Client: The target is a methylated-DNA--[protein]-cysteine S-methyltransferase from a Syntrophomonadaceae bacterium: MKVWYVFDTAKGRAACLMEDDILHRFLLPQTHLDIGQLESEAPSQRIQILDREDDSLPLANKIRAYYKGSIINNWEVKLDISALPPFYRRSLEYVFTIPYGSTLTYGEVARAIGNPRAARAVGQANRNNPIPLVIPCHRVVGRNSLGGFSGPGGLQLKLEMINMEKDRIKHYQQNYLN

The starting minibinder is: MKSKYFGSEPYQSVMSVAGKILDDILKKGKFTKKDKKKYKKEFKKHLKKFDFSKEEREFLEKIFDDILEHYFKLIN

Co-folded model of the target and the binder:
């Protein structure tokens, strides 16, 4: 049985679609997440609202920490993207390895997975990423641009996530090297 | 399609090791050339626990090497 866990973050209300300990989908924070739409699209799925004291989903606490500026390189969660085409899965599995504060280009991802001419298809895989943030498609950029991003706020949100991560690494550097 | 998910046991295990190493580097505030060699060896040893193809092992090793080099320059 799949459950939508809905919870607040510093950047708005987010949601995780879980089946036991397996993450299937993540909805990036929005000012107003339409819970009624979740109910209507999947009436057989349960919805559980988590307040800040409810720790029944440890992943939610890590996501909250991310949006407060914590450096997270290990989400400690199983992911299921088996419904995607094989190329998309391979591309997103590689994207999952891009660490906090780093970016790669679409071409670099394509080369890394053995298909050096497939940068456009890497972009398509990212547009179909059901688990943004945890699979960090925001860390994949174009050579001369940010590329695309399908989250709320689009490219603005992508730039904010990239810049926050780089700023947090820089702040950490300054505090430890001084 | 059968249930082959991204967080499968082999991938989840190696990603957990990589993530833990990176978090540890940032927590300590130090990252020496000796550390870099140690972490590469540790990661390679962990990969051998699973039945990855030679191509997959080399792929993951190179990615981790590049990430470590990035963090080495970032901290030093």
């Amino acid at each position: 049985m799949k459950v939508w866990y809905v919870f607040d973050t510093a950047k708005g209300r987010a949601a995780c679609l879980m089946e036991d300990d397996i993450l299937h989908r993540f909805l990036l924070p929005q000012t107003h997440l339409d819970i009624g739409q979740l109910e209507s699209e999947a009436p057989s799925q349960r919805i559980q609202i988590l307040d800040r004291e409810d720790d029944s989903l440890p992943l939610a606490n890590k996501i909250r920490a991310y949006y407060k500026g914590s450096i997270i390189n290990n989400w400690e969660v199983k992911l299921d993207i088996s419904a995607l085409p094989p190329f998309y899965r391979r591309s997103l599995e590689y994207v999952f390895t891009i660490p906090y504060g780093s970016t790669l280009t679409y071409g670099e991802v394509a080369r890394a997975i053995g298909n050096p001419r497939a940068a456009r298809a890497v972009g398509q895989a990212n547009r179909n990423n059901p688990i943004p943030l945890v699979i960090p498609c925001h860390r994949v950029v174009g050579r001369n641009s940010l590329g695309g991003f399908s989250g709320p706020g689009g490219l603005q949100l992508k730039l904010e996530m990239i810049n926050m991560e780089k700023d947090r690494i820089k702040h950490y550097q300054q505090n430890y090297l001084n | 399609m059968k249930s082959k998910y991204f967080g499968s046991e082999p991938y989840q295990s190696v990603m957990s090791v990589a993530g833990k190493i990176l978090d540890d580097i940032l927590k300590k505030g130090k990252f020496t050339k000796k550390d870099k060699k140690k972490y590469k060896k540790e990661f390679k040893k962990h990969l051998k626990k699973f039945d990855f193809s030679k191509e997959e092992r080399e792929f993951l090793e190179k990615i981790f090497d590049d990430i470590l080099e990035h963090y080495f320059k970032l901290i030093n």

Consultant: Every structure and binding effect here is a prediction, plausible but unmeasured.

Client: The first variant changes binder His70 to Phe. In helix 3, the histidine lies against target Ser102 and hydrogen-bonds to it. What happens?

Consultant: It ranks lower than the parent sequence, the best design so far. No reliable pose emerges, perhaps because phenylalanine cannot supply that hydrogen bond.

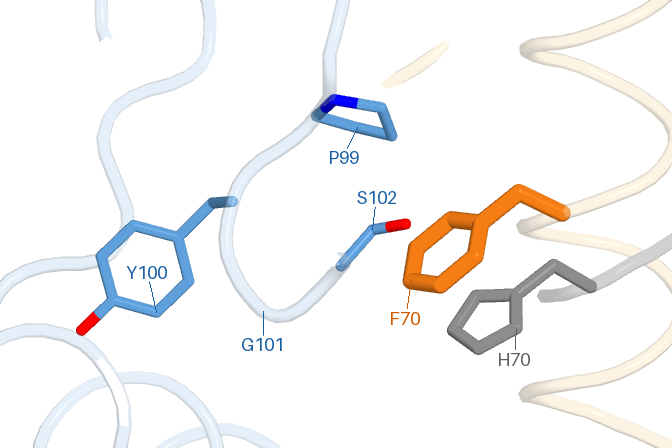
His70 to Phe beside target Pro99 to Ser102, with the old side chain gray, the new one orange and target residues blue. In every panel, a dashed line is a polar contact in that particular model; some don't hold up in repeat predictions, and the text doesn't count them.

Client: What about Ser16 to His in binder helix 1, where the serine grazes target Asn74?

Consultant: That is predicted to weaken binding. The placement becomes uncertain, so crowding by the larger ring is only a guess.

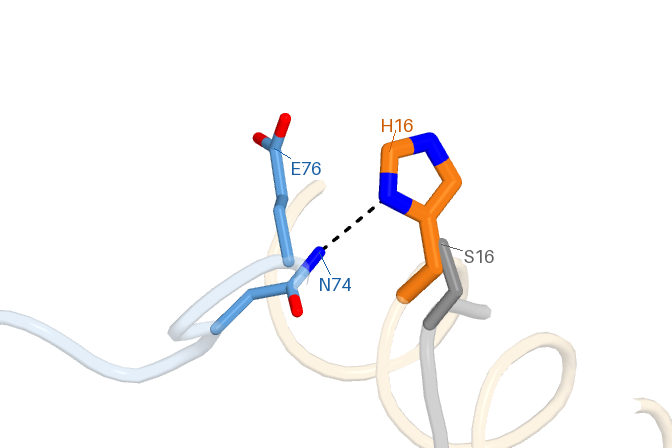
Ser16 to His near target Asn74 and Glu76.

Client: Take Phe6 to Leu with Phe59 to Trp. Binder loop residue Phe6 hydrogen-bonds backbone to backbone with target Leu79 and nestles among Leu79, Ile81, Glu93, Phe96 and Ile135. Phe59, in helix 3, rests on target Tyr94 and Ile113.

Consultant: Together they are predicted to bind much more tightly, and this becomes the parent sequence. Leu6 keeps the same contacts, while Trp59 only brushes target Ala112. Helix 3 adjusts: binder Lys62 bonds to Ala112's backbone, Asp66 replaces Ile63 against target Tyr94, and Ile67 meets target Thr97. Leucine may fit the largely hydrophobic pocket better, or the helix may sit better, but neither edit can be credited alone.

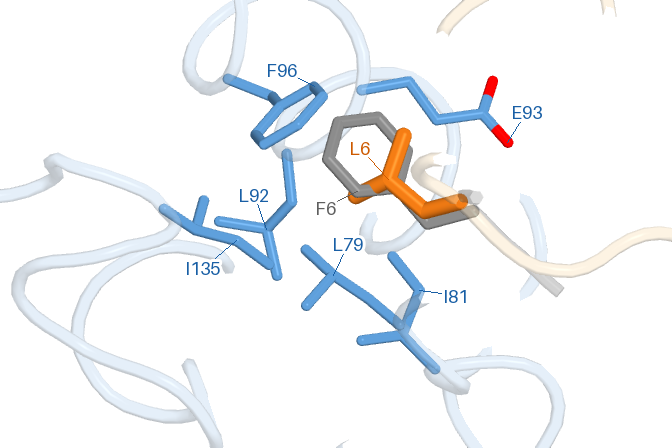
Phe6 to Leu among target Leu79, Ile81, Glu93, Phe96 and Ile135.

Client: And Lys4 to Asn with Gly7 to Phe, in that binder loop? Lys4 has no lasting target contact, and Gly7 skims target Val77, Lys78 and Phe96.

Consultant: The pair ranks lower. Asn4 stays unengaged, and Phe7 settles against target Leu79 and Glu93, while binder Leu6 loses its backbone bond to Leu79 and its contact with Ile135. The ring may displace Leu6, though the edits aren't separated.

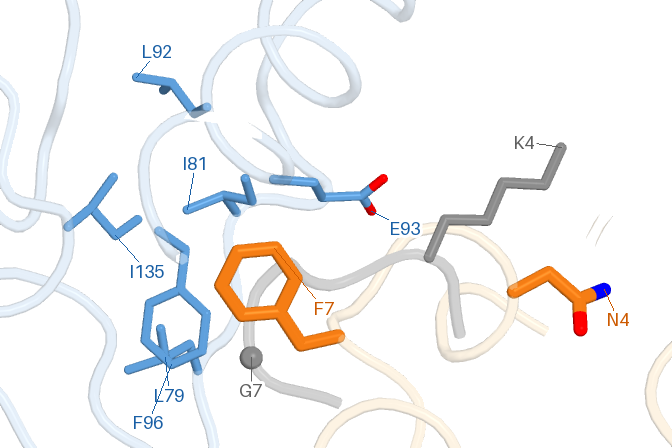
Gly7 to Phe and Lys4 to Asn near target Leu79 and Glu93, with the old binder laid onto the new pose.

Client: In helix 3, binder Ile67 leans on target Thr97. How does Ile67 to Asp fare?

Consultant: It is predicted to be very harmful, leaving no trustworthy pose. Burying a charge at a mostly nonpolar contact is probably costly.

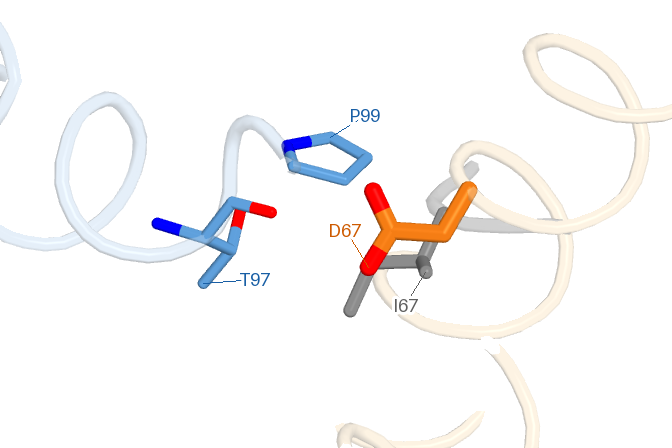
Ile67 to Asp near target Thr97 and Pro99, with the variant laid onto the earlier pose.

Client: What of Gly19 to Gln in binder helix 1? The glycine hardly reaches target Asn73.

Consultant: It is predicted to be harmless but no help, so the parent sequence stays. Gln19 lies against target Asn73 and Asn74, but binder Leu22 loses Asn73, and helix 3 trades some contacts for others. The gains and losses seem to cancel.

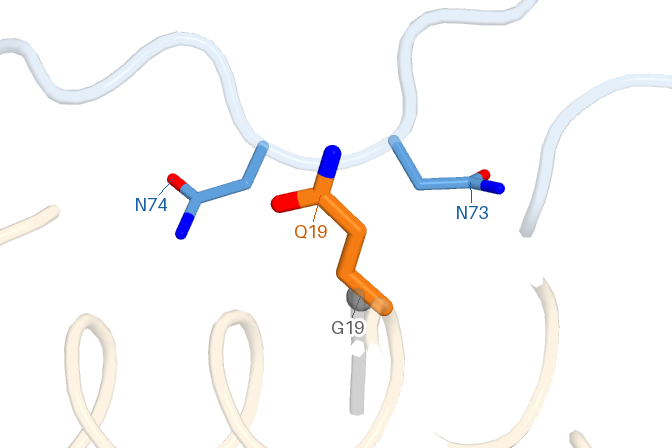
Gly19 to Gln beside target Asn73 and Asn74.

Client: Does Leu47 to Ile matter? That position in binder helix 2 has no stable contact with the target.

Consultant: It is predicted to be helpful and joins the parent sequence. Ile47 makes no lasting contact either, and binder Lys62 loses its bond to target Ala112, so the contacts don't explain the gain.

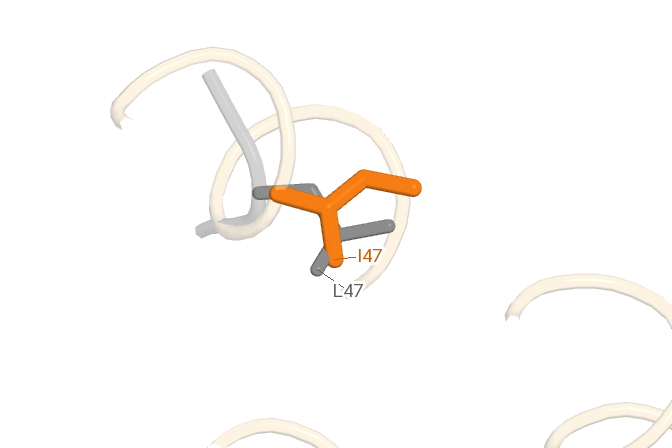
Leu47 to Ile, with no target residue close enough to draw.

Client: How about Leu22 to Thr, where the leucine in binder helix 1 rests against target Asn73?

Consultant: This variant is predicted to bind more weakly. Thr22 hydrogen-bonds to Asn73 and the Lys62 bond returns, but binder Trp59 loses a contact with target Tyr94. A new hydrogen bond apparently doesn't repay the lost nonpolar bulk.

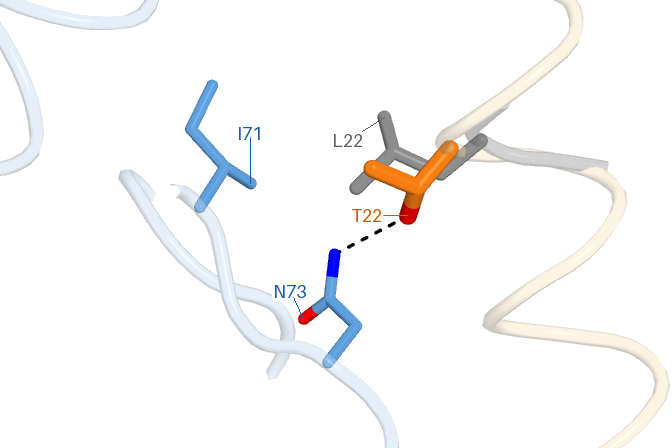
Leu22 to Thr near target Ile71 and Asn73.

Client: Binder Tyr11, in helix 1, hydrogen-bonds to target Glu93 and lies across Glu93 and Thr97. What does Tyr11 to Gln do?

Consultant: It ranks far lower. Gln11 holds no steady contact, and binder His70 comes away from target Pro99. Glutamine probably lacks the reach and broad face of tyrosine.

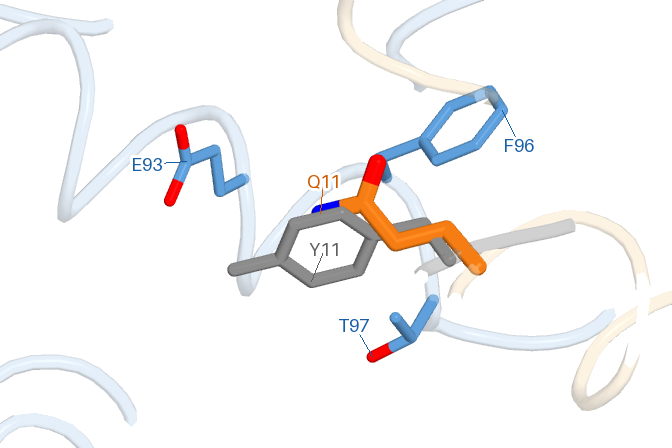
Tyr11 to Gln near target Glu93, Phe96 and Thr97.

Client: And Tyr11 to Arg, replacing the same contacts?

Consultant: Predicted binding weakens greatly. Arg11 forms a salt bridge with target Glu93 but misses Thr97. Elsewhere, binder Ser16 bonds to target Asn74 and binder Lys27 leaves target Tyr176. Charge pairing seems a poor substitute for the ring's fit.

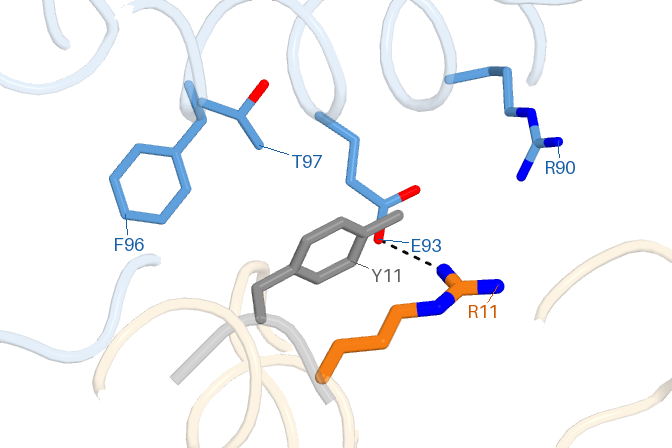
Tyr11 to Arg near target Arg90, Glu93, Phe96 and Thr97.

Client: Consider Lys28 to Glu with Gly29 to Asp, where binder helix 1 runs into a loop. Both lightly touch target Tyr176, and Gly29 also grazes Leu177.

Consultant: The pair is predicted to be very harmful, with no dependable pose. Added negative charge or the loss of a flexible glycine could be responsible, and either edit might be the cause.

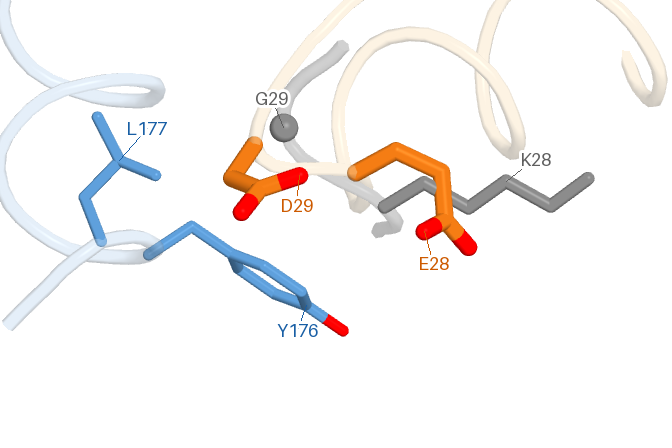
Lys28 to Glu and Gly29 to Asp near target Tyr176 and Leu177.

Client: What about Leu6 to Tyr? The binder's leucine bonds to target Leu79 through the backbone and sits among Leu79, Glu93, Phe96 and Ile135.

Consultant: That ranks far lower, and the pose is uncertain. Phenylalanine could sit here, so the pocket may object to tyrosine's extra length and polar hydroxyl.

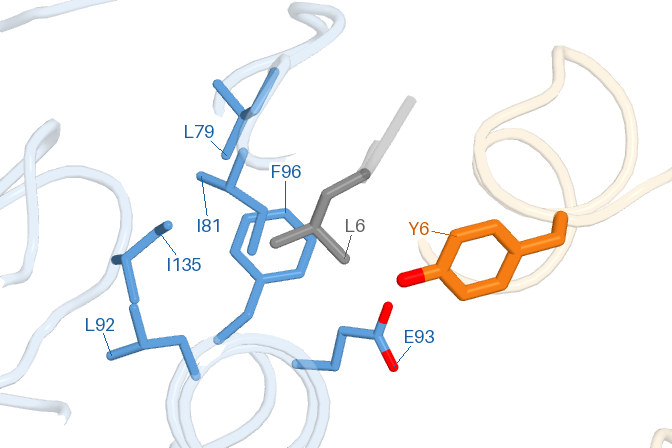
Leu6 to Tyr among target Leu79, Ile81, Phe96 and Ile135, with the variant laid onto the earlier pose.

Client: And Leu6 to Trp in that pocket, with Ile75 to Leu? Binder Ile75, ending helix 3, touches target Gln173 and bonds to it through its own backbone.

Consultant: This is predicted to bind far more weakly, with no convincing placement. Tryptophan may overfill the pocket, consistent with the tyrosine result, but Leu75 could contribute too.

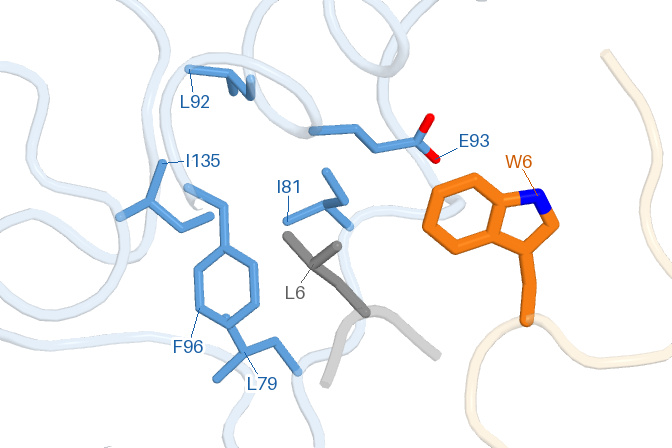
Leu6 to Trp among target Leu79, Ile81, Phe96 and Ile135, with the variant laid onto the earlier pose.

Client: What does Tyr11 to Phe do, given the binder tyrosine's bond to target Glu93 and its contact with Thr97?

Consultant: It is predicted to weaken binding sharply. Phe11 rests on target Phe96 instead, and binder Met15 loses its contact there. With the glutamine and arginine results, this suggests that both ring and hydroxyl matter.

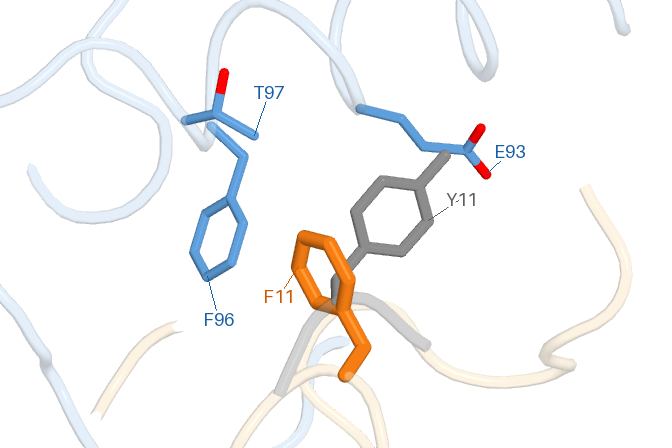
Tyr11 to Phe near target Glu93, Phe96 and Thr97.

Client: How does Gly7 to Lys fare? The binder's loop glycine now just brushes target Val77 and Phe96.

Consultant: It ranks far higher and is carried forward. Lys7 forms a salt bridge with target Asp80 and a backbone bond with Leu79. Binder Tyr5 gives up target Ile22, Leu79 and Asp80, but binder Leu6 reaches target Ile81, and binder Glu9 and Gln12 engage target Lys78, Glu9 through a salt bridge. Unlike phenylalanine, lysine seems to complement this charged loop while leaving Leu6 seated.

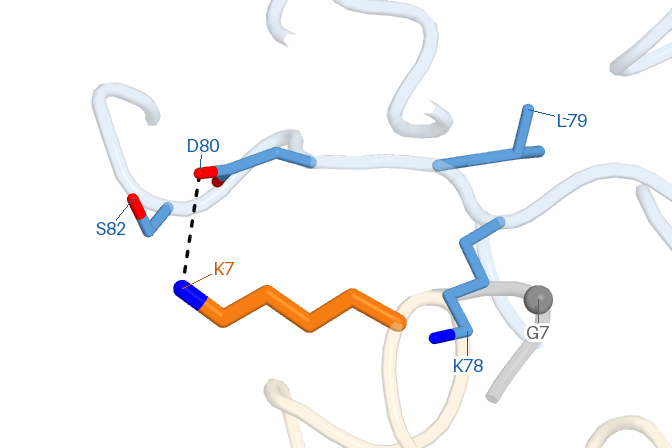
Gly7 to Lys near target Lys78, Leu79, Asp80 and Ser82, with the old binder laid onto the new pose.

Client: Which design is best overall?

Consultant: That last variant, combining Phe6 to Leu, Gly7 to Lys, Leu47 to Ile and Phe59 to Trp. It ranks far above the start, with a confidently predicted interface: MKSKYLKSEPYQSVMSVAGKILDDILKKGKFTKKDKKKYKKEFKKHIKKFDFSKEEREWLEKIFDDILEHYFKLIN

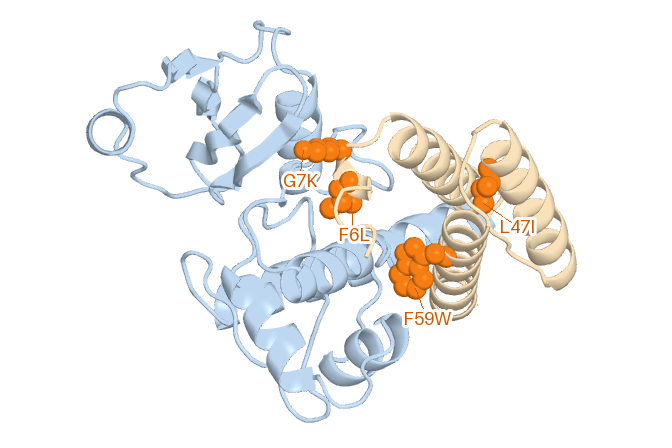
The final complex, with the target pale blue, the binder pale orange and side chains differing from the start as orange spheres.

Client: So what does this target want from a binder?

Consultant: The predictions favor a binder loop paired with target Leu79's backbone, with leucine at position 6 in the pocket by target Ile81 and Phe96, and lysine at 7 facing target Asp80. They favor tyrosine at 11, although in the final model it rests on Phe96 without the Glu93 bond.

Along the helices, they favor nonpolar bulk: binder Leu22 by target Asn73 and Pro99, and Ile67 on target Thr97. Binder His70 is preferred to phenylalanine. Binder Trp59 ends up against target Tyr94 and Ile113, though its own benefit is unresolved, and Ile47 is favored for unclear reasons.

They disfavor tyrosine and probably tryptophan at binder position 6, histidine at 16, threonine at 22, aspartate at 67, the acidic pair at 28 and 29, and possibly phenylalanine at 7. A new hydrogen bond or salt bridge appears to help most when the existing packing around it survives.